Scientist: The target is a dinitrogenase iron-molybdenum cofactor biosynthesis domain-containing protein from Desulfobulbaceae, and the binder is a 94-residue minibinder.

The target sequence is: MASIENMMKVKVSVRAGSGEDKYDLVSQPLLFEFIFGAGSEGLCTFESRLFNKKVGESVVFSVSAGELHETFGHLRGDLFTSLGLTQKQCPLFFEFRVEEIAAADNRELVQSIARAVASGGCGGGCDCGCG

The starting design is: NSDDEERYERRVFRLDLFRENLRFVVPIFQDEDIDKDEKRALIRYLMKRFRAFIRRQYGSEYRGFFRREFRREVRRVVREYKRIIRRLQREFGL

In silico complex, binder last:
């Protein structure tokens, strides 16, 4: 059974809520797919917690508004849009369950990298207009 | 103390994954189905990733958890990364 490793395509199901064991904001699990490790800034905390997990395994954690960039990195925008969430709802409580782990082909890698470069955008000395 | 050891081990882990990323990206340059403009974008990705990694290593976190053997490994990885990028640019006209 494969485990999550760098540059693999990972699909997770997500529940989210306003409290521990209270998934009132995203109660019906929603799927989110991404290429692990594609971010220019390196792994975010979300990815670090998923590293080496296998299909069927879950990670559970909460996130404050101030932790959002460290936790989700370049994935934050797409994830929150997909789930219909905003930072005003923090602290948020998440459950991520690994649903699929697959090798990414070269076109998928190129597309994911291009998106990561575009969304990360900041090349300068600002606080990284990354967000 | 144990908090400092955990932070150090996360830095080592991030260094290992930063280095391993090349194993997946470098082979894409040999793929004839990926056009030259897309390969230029990959070079930009490698350069952005390189700059972001360096910035984090010289930030306040880096100064607080600096060990000699880690410093040597970072320098080795940086040299290898630069060499690979230059080779790819030369070989593929990028």
């Amino acid at each position: 059974m494969a485990s999550i490793e760098n540059m693999m395509k990972v699909k997770v199901s997500v529940r989210a809520g306003s409290g521990e064991d209270k998934y009132d904001l995203v109660s019906q699990p929603l799927l989110f797919e991404f290429i692990f490790g594609a971010g220019s800034e390196g792994l975010c905390t979300f990815e670090s917690r998923l590293f080496n997990k296998k299909v069927g395994e879950s990670v559970v954690f909460s996130v404050s508004a101030g932790e959002l960039h460290e936790t989700f990195g370049h994935l934050r925008g797409d994830l929150f849009t997909s789930l219909g969430l905003t930072q005003k709802q923090c602290p948020l409580f998440f459950e991520f369950r690994v649903e699929e782990i697959a090798a990414a082909d070269n076109r998928e890698l190129v597309q994911s990298i291009a998106r990561a470069v575009a969304s990360g955008g900041c090349g300068g000395g600002c606080d990284c207009g990354c967000g | 103390n144990s908090d400092d050891e955990e932070r150090y081990e996360r830095r080592v882990f991030r260094l290992d994954l930063f280095r391993e990323n090349l194993r997946f990206v470098v082979p894409i340059f040999q793929d004839e189905d990926i056009d030259k403009d897309e390969k230029r974008a990959l070079i930009r990705y490698l350069m952005k990733r390189f700059r972001a990694f360096i910035r984090r290593q010289y930030g306040s976190e880096y100064r607080g958890f600096f060990r000699r053997e880690f410093r040597r490994e970072v320098r080795r990885v940086v040299r290898e990364y630069k060499r690979i990028i230059r080779r790819l640019q030369r070989e593929f006209g990028l």

What does the site look like?

Colleague: It combines a target helix, including Asn106, Val110, Ile113 and Val117, with a glycine-rich loop from Gly37 to Leu43, plus Asn6, Met7 and Phe51. The binder meets it with its first two helices and the loop between them. All structures and outcomes here are computed predictions, not laboratory measurements.

Scientist: The first step is Y45F, in the binder's second helix. What happens?

Colleague: It is predicted to bind worse than the start. Binder Tyr45 hydrogen-bonds to the backbone of target Ala38 and rests against Ala38, Ile113 and Val117, bridging loop and helix. Phenylalanine lacks the hydroxyl and touches only the helix, at Ala114 and Val117, which suggests the polar link is useful.

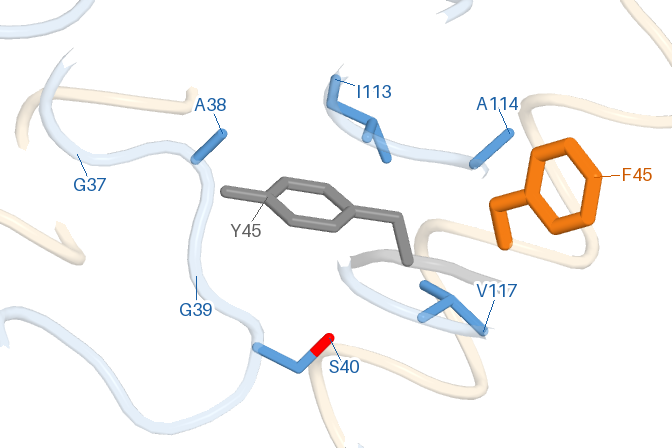
Y45F, with the old side chain gray, the new one orange, and target residues including Ala38, Ala114 and Val117 blue. Each close-up shows one of several predicted models, with close polar atoms joined by dashes; the discussion ignores those that don't recur across predictions.

Scientist: What about I28L+Y45L, one mutation in each of those helices?

Colleague: That ranks lower. Binder Leu28 keeps target Asn106 and Leu109 but loses Val110, while Leu45 gives up the Ala38 hydrogen bond and lies against Ala114 and Val117. New contacts from binder Arg14, including a salt bridge to target Glu70, apparently do not compensate.

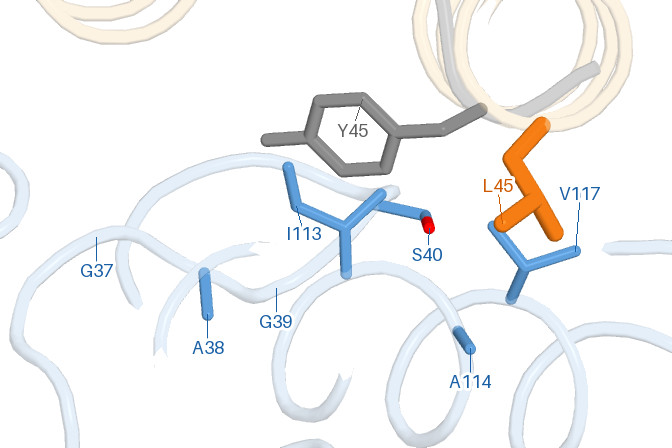
Y45L beside target Ala38, Ile113, Ala114 and Val117.

Scientist: And D33I+Y45E, which also alters the connecting loop?

Colleague: Computed binding goes down sharply. Binder Ile33 gains a backbone hydrogen bond to target Arg107, but Glu45 loses the tyrosine's contacts and only grazes target Ala114 and Val117. A carboxylate probably suits that nonpolar surface poorly, though the pair does not isolate it.

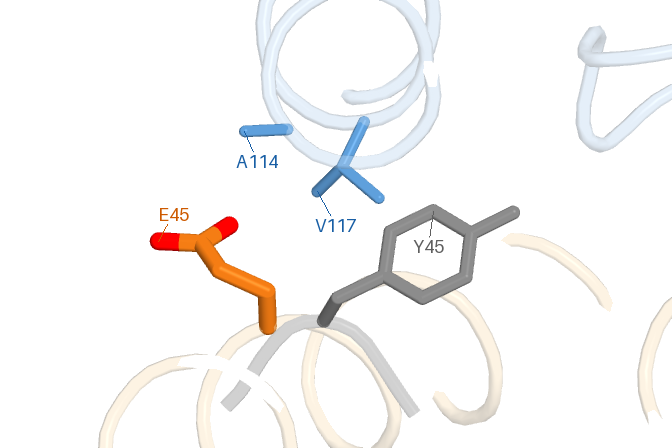
Y45E near target Ala114 and Val117, with the old binder laid onto the new pose.

Scientist: How does L17Y+D33L fare?

Colleague: Predicted affinity falls. In the binder's first helix, Tyr17 keeps leucine's contacts with target Leu43 and Phe51 and touches Asn6, but the backbone hydrogen bond to Asn6 disappears. Binder Leu33 gains one to target Arg107. The larger ring may fit less well, but either mutation could be responsible.

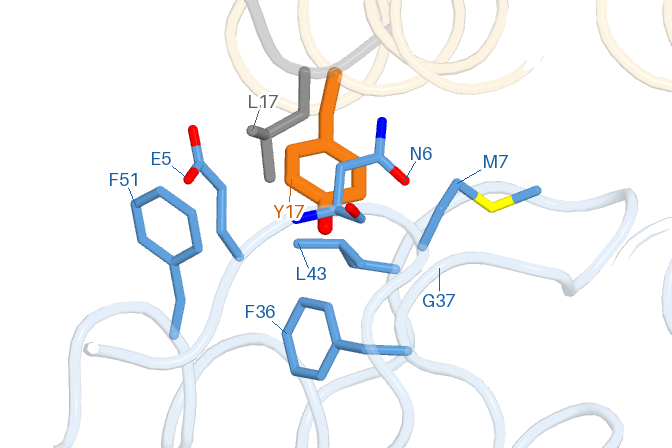
L17Y among target Asn6, Met7, Leu43 and Phe51.

Scientist: What does Y45I+K48F do to the second helix's fit?

Colleague: It is computed to be unfavorable. Binder Ile45 touches target Ile113, Ala114 and Val117, and Phe48 leans on Val117. However, the hydrogen bonds that Tyr45 and Lys48 make to the target backbone, at Ala38 and Val117, are gone. Nonpolar contact alone seems an insufficient replacement here.

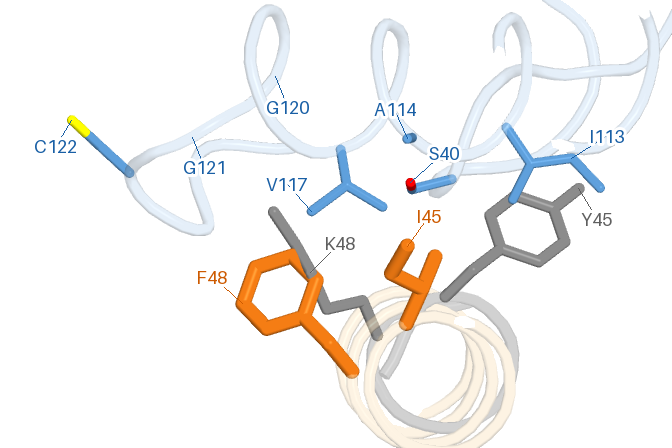
Y45I+K48F beside target Ser40, Ile113, Ala114 and Val117.

Scientist: Next is I28F+I34L. How does it rank?

Colleague: Far lower. Binder Phe28 keeps isoleucine's partners, but Leu34, in the loop, retains target Val110 while losing Asn106 and Arg107. Binder Asp31 also loses its hydrogen bond to Asn106. Both replacements are hydrophobic, so shape probably matters along this part of the target helix.

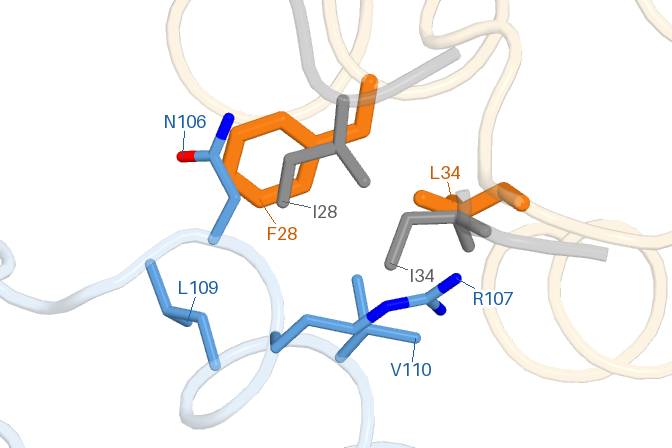
I28F+I34L with target Asn106, Arg107, Leu109 and Val110.

Scientist: What about L42R alone, in the second helix?

Colleague: It is predicted to bind much worse. Binder Leu42 sits against target Val110 and Ile113, a hydrophobic patch where a long, charged side chain is probably hard to bury. The mutant cannot be placed reliably on the target, so its new contacts are unknown.

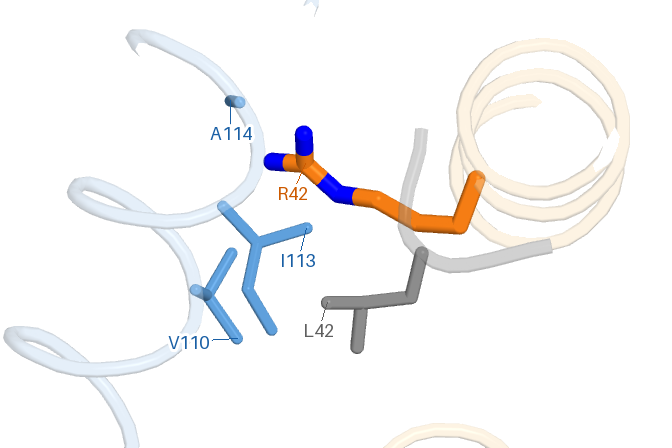
L42R with target Val110, Ile113 and Ala114.

Scientist: And the neighboring pair R44S+Y45H?

Colleague: It ranks about the same, and is not kept. Binder position 44 has no lasting target contact with either side chain. His45 loses the bond to target Ala38 and touches Ala114, while binder Asn21 and Phe53 gain contacts with target Met7 and Glu41, respectively. So the tyrosine's hydrogen bond is not indispensable. A polar aromatic ring may be an adequate substitute, or Ser44 may compensate.

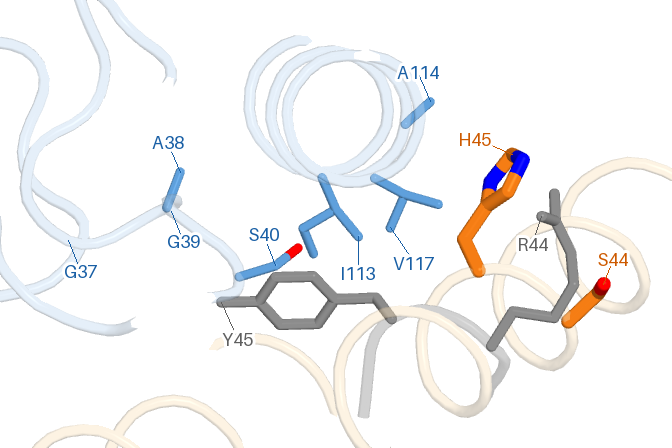
R44S+Y45H near target Ala38, Ile113, Ala114 and Val117.

Scientist: Farther along that helix, what does R49Y give?

Colleague: Computed binding is essentially unchanged. Binder Arg49 hydrogen-bonds to the backbone of target Gly37 and Gly39 and touches Ser40. Tyr49 instead lies against Ser40 and Gly42, with a hydrogen bond between its backbone and Ser40's, while binder Tyr45 picks up Gly37. It looks like an even exchange, and Arg49 stays.

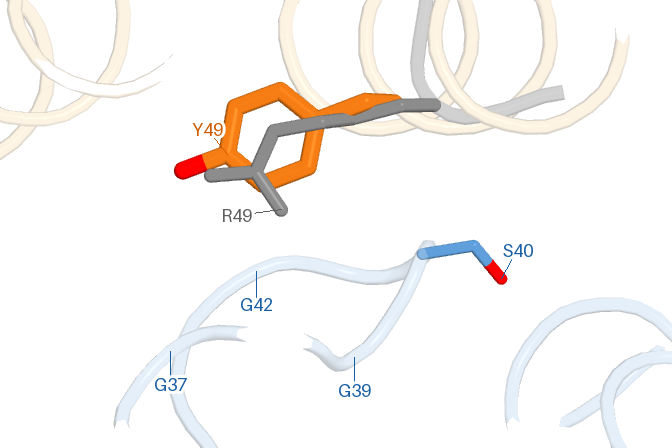
R49Y beside target Gly37, Gly39, Ser40 and Gly42.

Scientist: How about E38F, early in the same helix?

Colleague: Predicted affinity falls steeply. Binder Glu38 touches target Val110, but a nonpolar neighbor does not guarantee room for a rigid ring. Bulk or the lost charge could matter; the mutant's position on the target is too uncertain to tell.

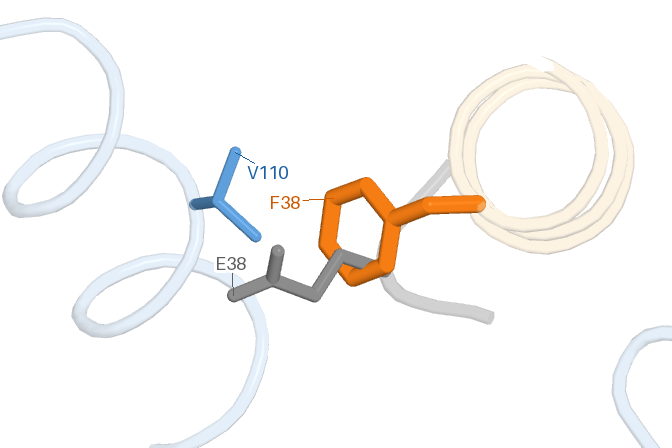
E38F with target Val110.

Scientist: What happens with E6R, near the start of the first helix?

Colleague: It is predicted to bind better and becomes the best design so far, so Arg6 is carried forward. Neither side chain makes sustained contact with the target, and binder Phe24 and Ile34 actually lose contacts with target Asn6 and Asn106, respectively. The contacts do not explain the gain, though reversing a charge could act at longer range.

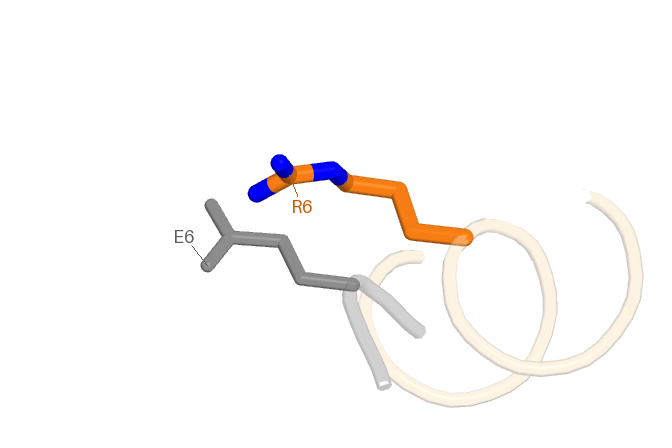
E6R, with no target residue close enough to be drawn.

Scientist: Building on that, what does R14K+L42T do?

Colleague: Computed binding goes down. Binder Lys14, like the arginine, only brushes target Leu43 and Ser48. Thr42 loses Ile113 and scarcely reaches Val110, while binder Ile34 loses Val110 and Tyr45 lets go of target Ala38. As with L42R, removing the hydrophobic leucine is a plausible cause, although here it is not isolated.

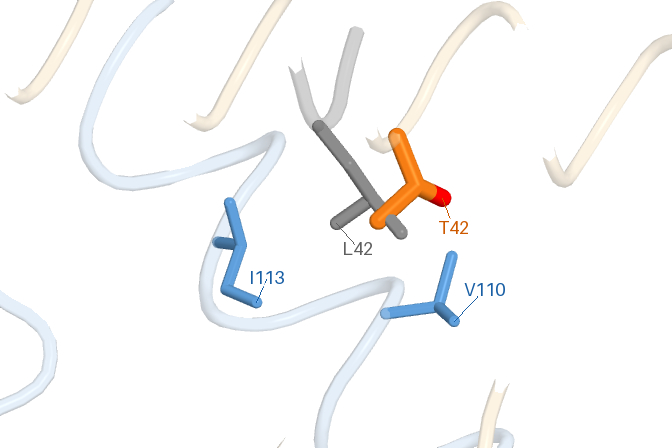
L42T beside target Val110 and Ile113.

Scientist: And F24Y+I28R, both in the first helix?

Colleague: That ranks far below the best design so far. Binder Tyr24 still touches target Met7. Arg28 gains a hydrogen bond to Asn106 and keeps Val110, but loses Leu109. One possible reading is that a new hydrogen bond cannot pay for placing a charge among nonpolar residues.

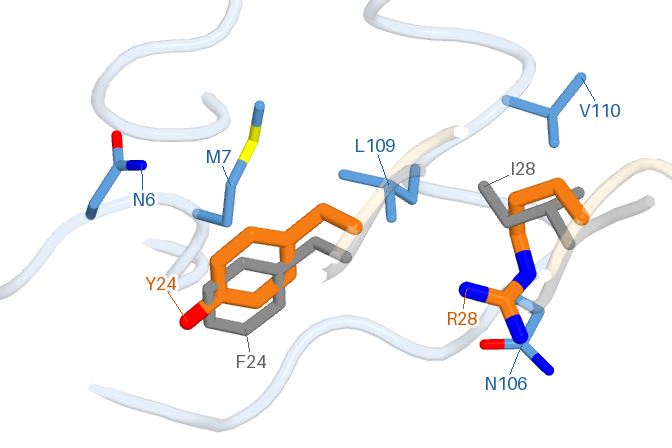
F24Y+I28R with target Met7, Asn106, Leu109 and Val110.

Scientist: What is the outcome of F24Q+D33W?

Colleague: The pair is computed to be unfavorable. Binder Gln24 keeps target Met7 and adds a hydrogen bond to the Asn6 backbone. Trp33 just preserves the backbone bond to target Arg107 that Asp33 now makes, and binder Ile28 loses target Val110. Reduced hydrophobic character at position 24 may contribute, as may the bulky tryptophan.

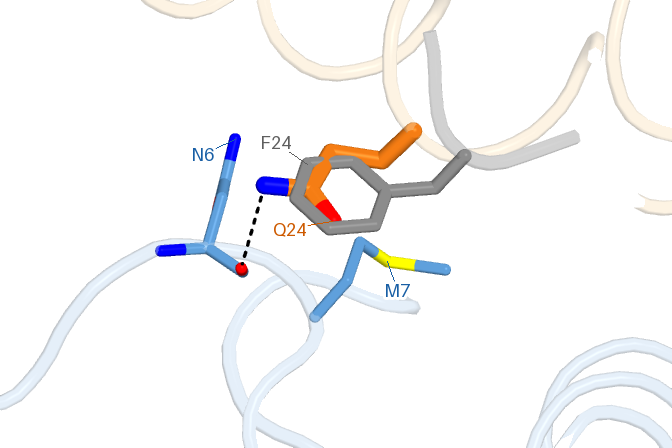
F24Q beside target Asn6 and Met7.

Scientist: How does F13W+F24I compare?

Colleague: Predicted affinity holds level, and the pair is not kept. In the first helix, binder Trp13 touches target Leu43 as well as Phe51, where Phe13 currently reaches only Phe51. Ile24 maintains the Met7 contact. Elsewhere there are both gains and a loss, so these hydrophobic replacements seem tolerated together.

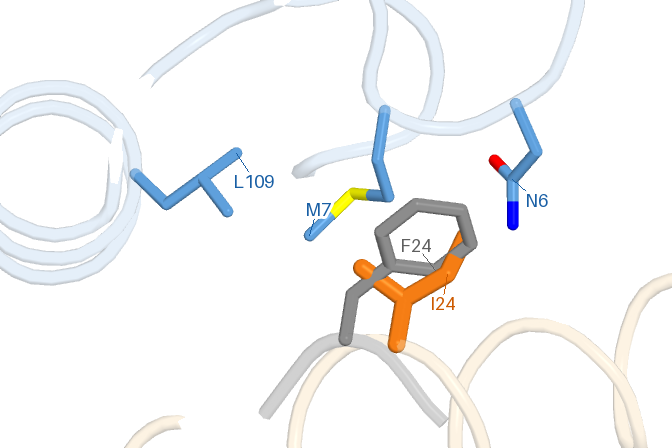
F24I with target Asn6, Met7 and Leu109.

Scientist: What about L17I?

Colleague: It ranks about equally, so Leu17 remains. Both binder side chains rest against target Asn6 and Leu43, suggesting this spot accepts either branching pattern at the same size.

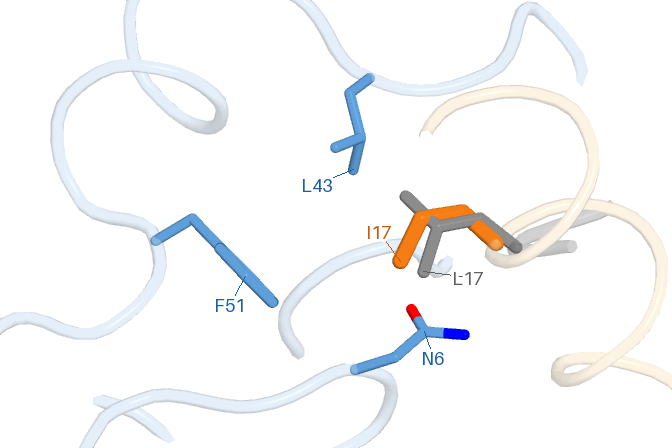
L17I beside target Asn6, Leu43 and Phe51.

Scientist: And I28L, this time alone?

Colleague: Computed binding hardly moves, and Ile28 stays. Binder Leu28 keeps target Asn106, Leu109 and Val110, although Arg49 loses its bond to target Gly39. This hints that Y45L is the costly half of I28L+Y45L, with the caution that the earlier design lacks Arg6.

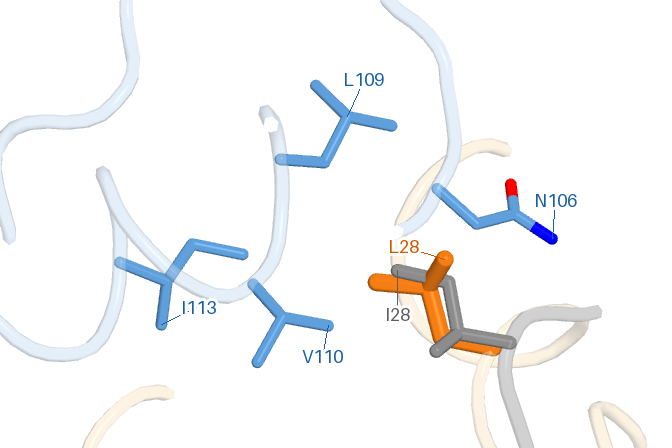
I28L among target Asn106, Leu109, Val110 and Ile113.

Scientist: What does R10E, in the first helix, bring?

Colleague: No real change in rank, so it is not adopted. Binder Arg10 has no stable partner on the target, whereas Glu10 hydrogen-bonds to target Ser48. Meanwhile, binder Tyr45 loses target Ser40. The changes may cancel, or the new bond may offer little over bonding to water.

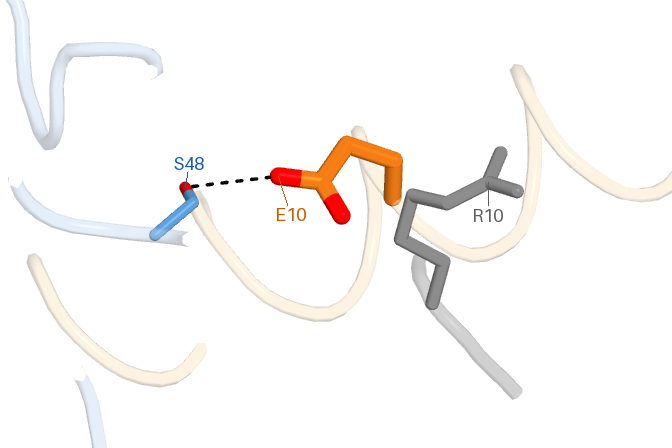
R10E with target Ser48.

Scientist: How does the step N21T+K48M turn out?

Colleague: Predicted affinity rises, and both mutations join the best design so far. In the first helix, binder Asn21 only skims the target, whereas Thr21 hydrogen-bonds to Asn6 and sits against Met7. In the second, Met48 keeps target Ser40 and trades lysine's Gly120 contact and bond to the Val117 backbone for packing against Val117. Binder Glu20 also reaches Asn6, and Arg49 bonds to target Gly37. Threonine's hydroxyl and methyl plausibly suit its mixed neighbors, as methionine's nonpolar chain suits valine, but neither can be credited alone.

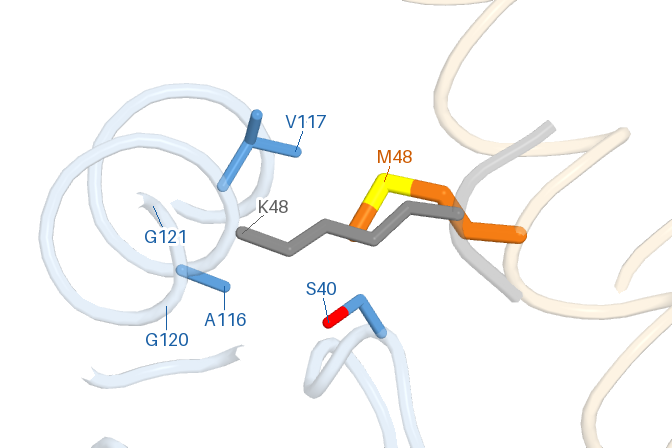
K48M beside target Ser40, Val117 and Gly120.

Scientist: Which design is best overall?

Colleague: The one carrying E6R+N21T+K48M. It is predicted to bind far better than the start, with a confidently modelled interface.

Its sequence is: NSDDERRYERRVFRLDLFRETLRFVVPIFQDEDIDKDEKRALIRYLMMRFRAFIRRQYGSEYRGFFRREFRREVRRVVREYKRIIRRLQREFGL

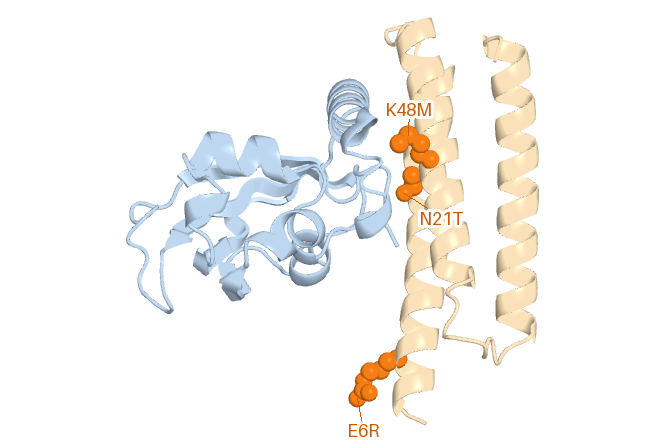
The whole final complex, with the target pale blue, the binder pale orange and the side chains changed by E6R+N21T+K48M as orange spheres.

Scientist: So what does this target want from a binder?

Colleague: The predictions favor aliphatic side chains against the target helix around Leu109, Val110 and Ile113: isoleucine or leucine at binder position 28, with Ile34 and Leu42. Polar contacts border that patch in the final model, where binder Asp31 bonds to target Asn106 and Glu38 forms a salt bridge with target Arg107.

Between the target's glycine-rich loop and Val117, they favor a polar aromatic at binder position 45, either tyrosine or, alongside Ser44, histidine. Arginine or tyrosine serves at 49. Hydrophobic residues at binder positions 13, 17 and 24 cover target Phe51, Leu43 and Met7. Thr21 and Met48 are favored as a pair, and Arg6 is favored without direct contact.

The predictions argue most directly against arginine at 42 and phenylalanine at 38 or 45. With less certainty, because the mutations come in pairs, they also discourage aliphatic or acidic residues at 45, arginine or phenylalanine at 28, and threonine at 42. An added hydrogen bond is not enough to raise predicted affinity, so preserve the hydrophobic fit while adjusting its edges.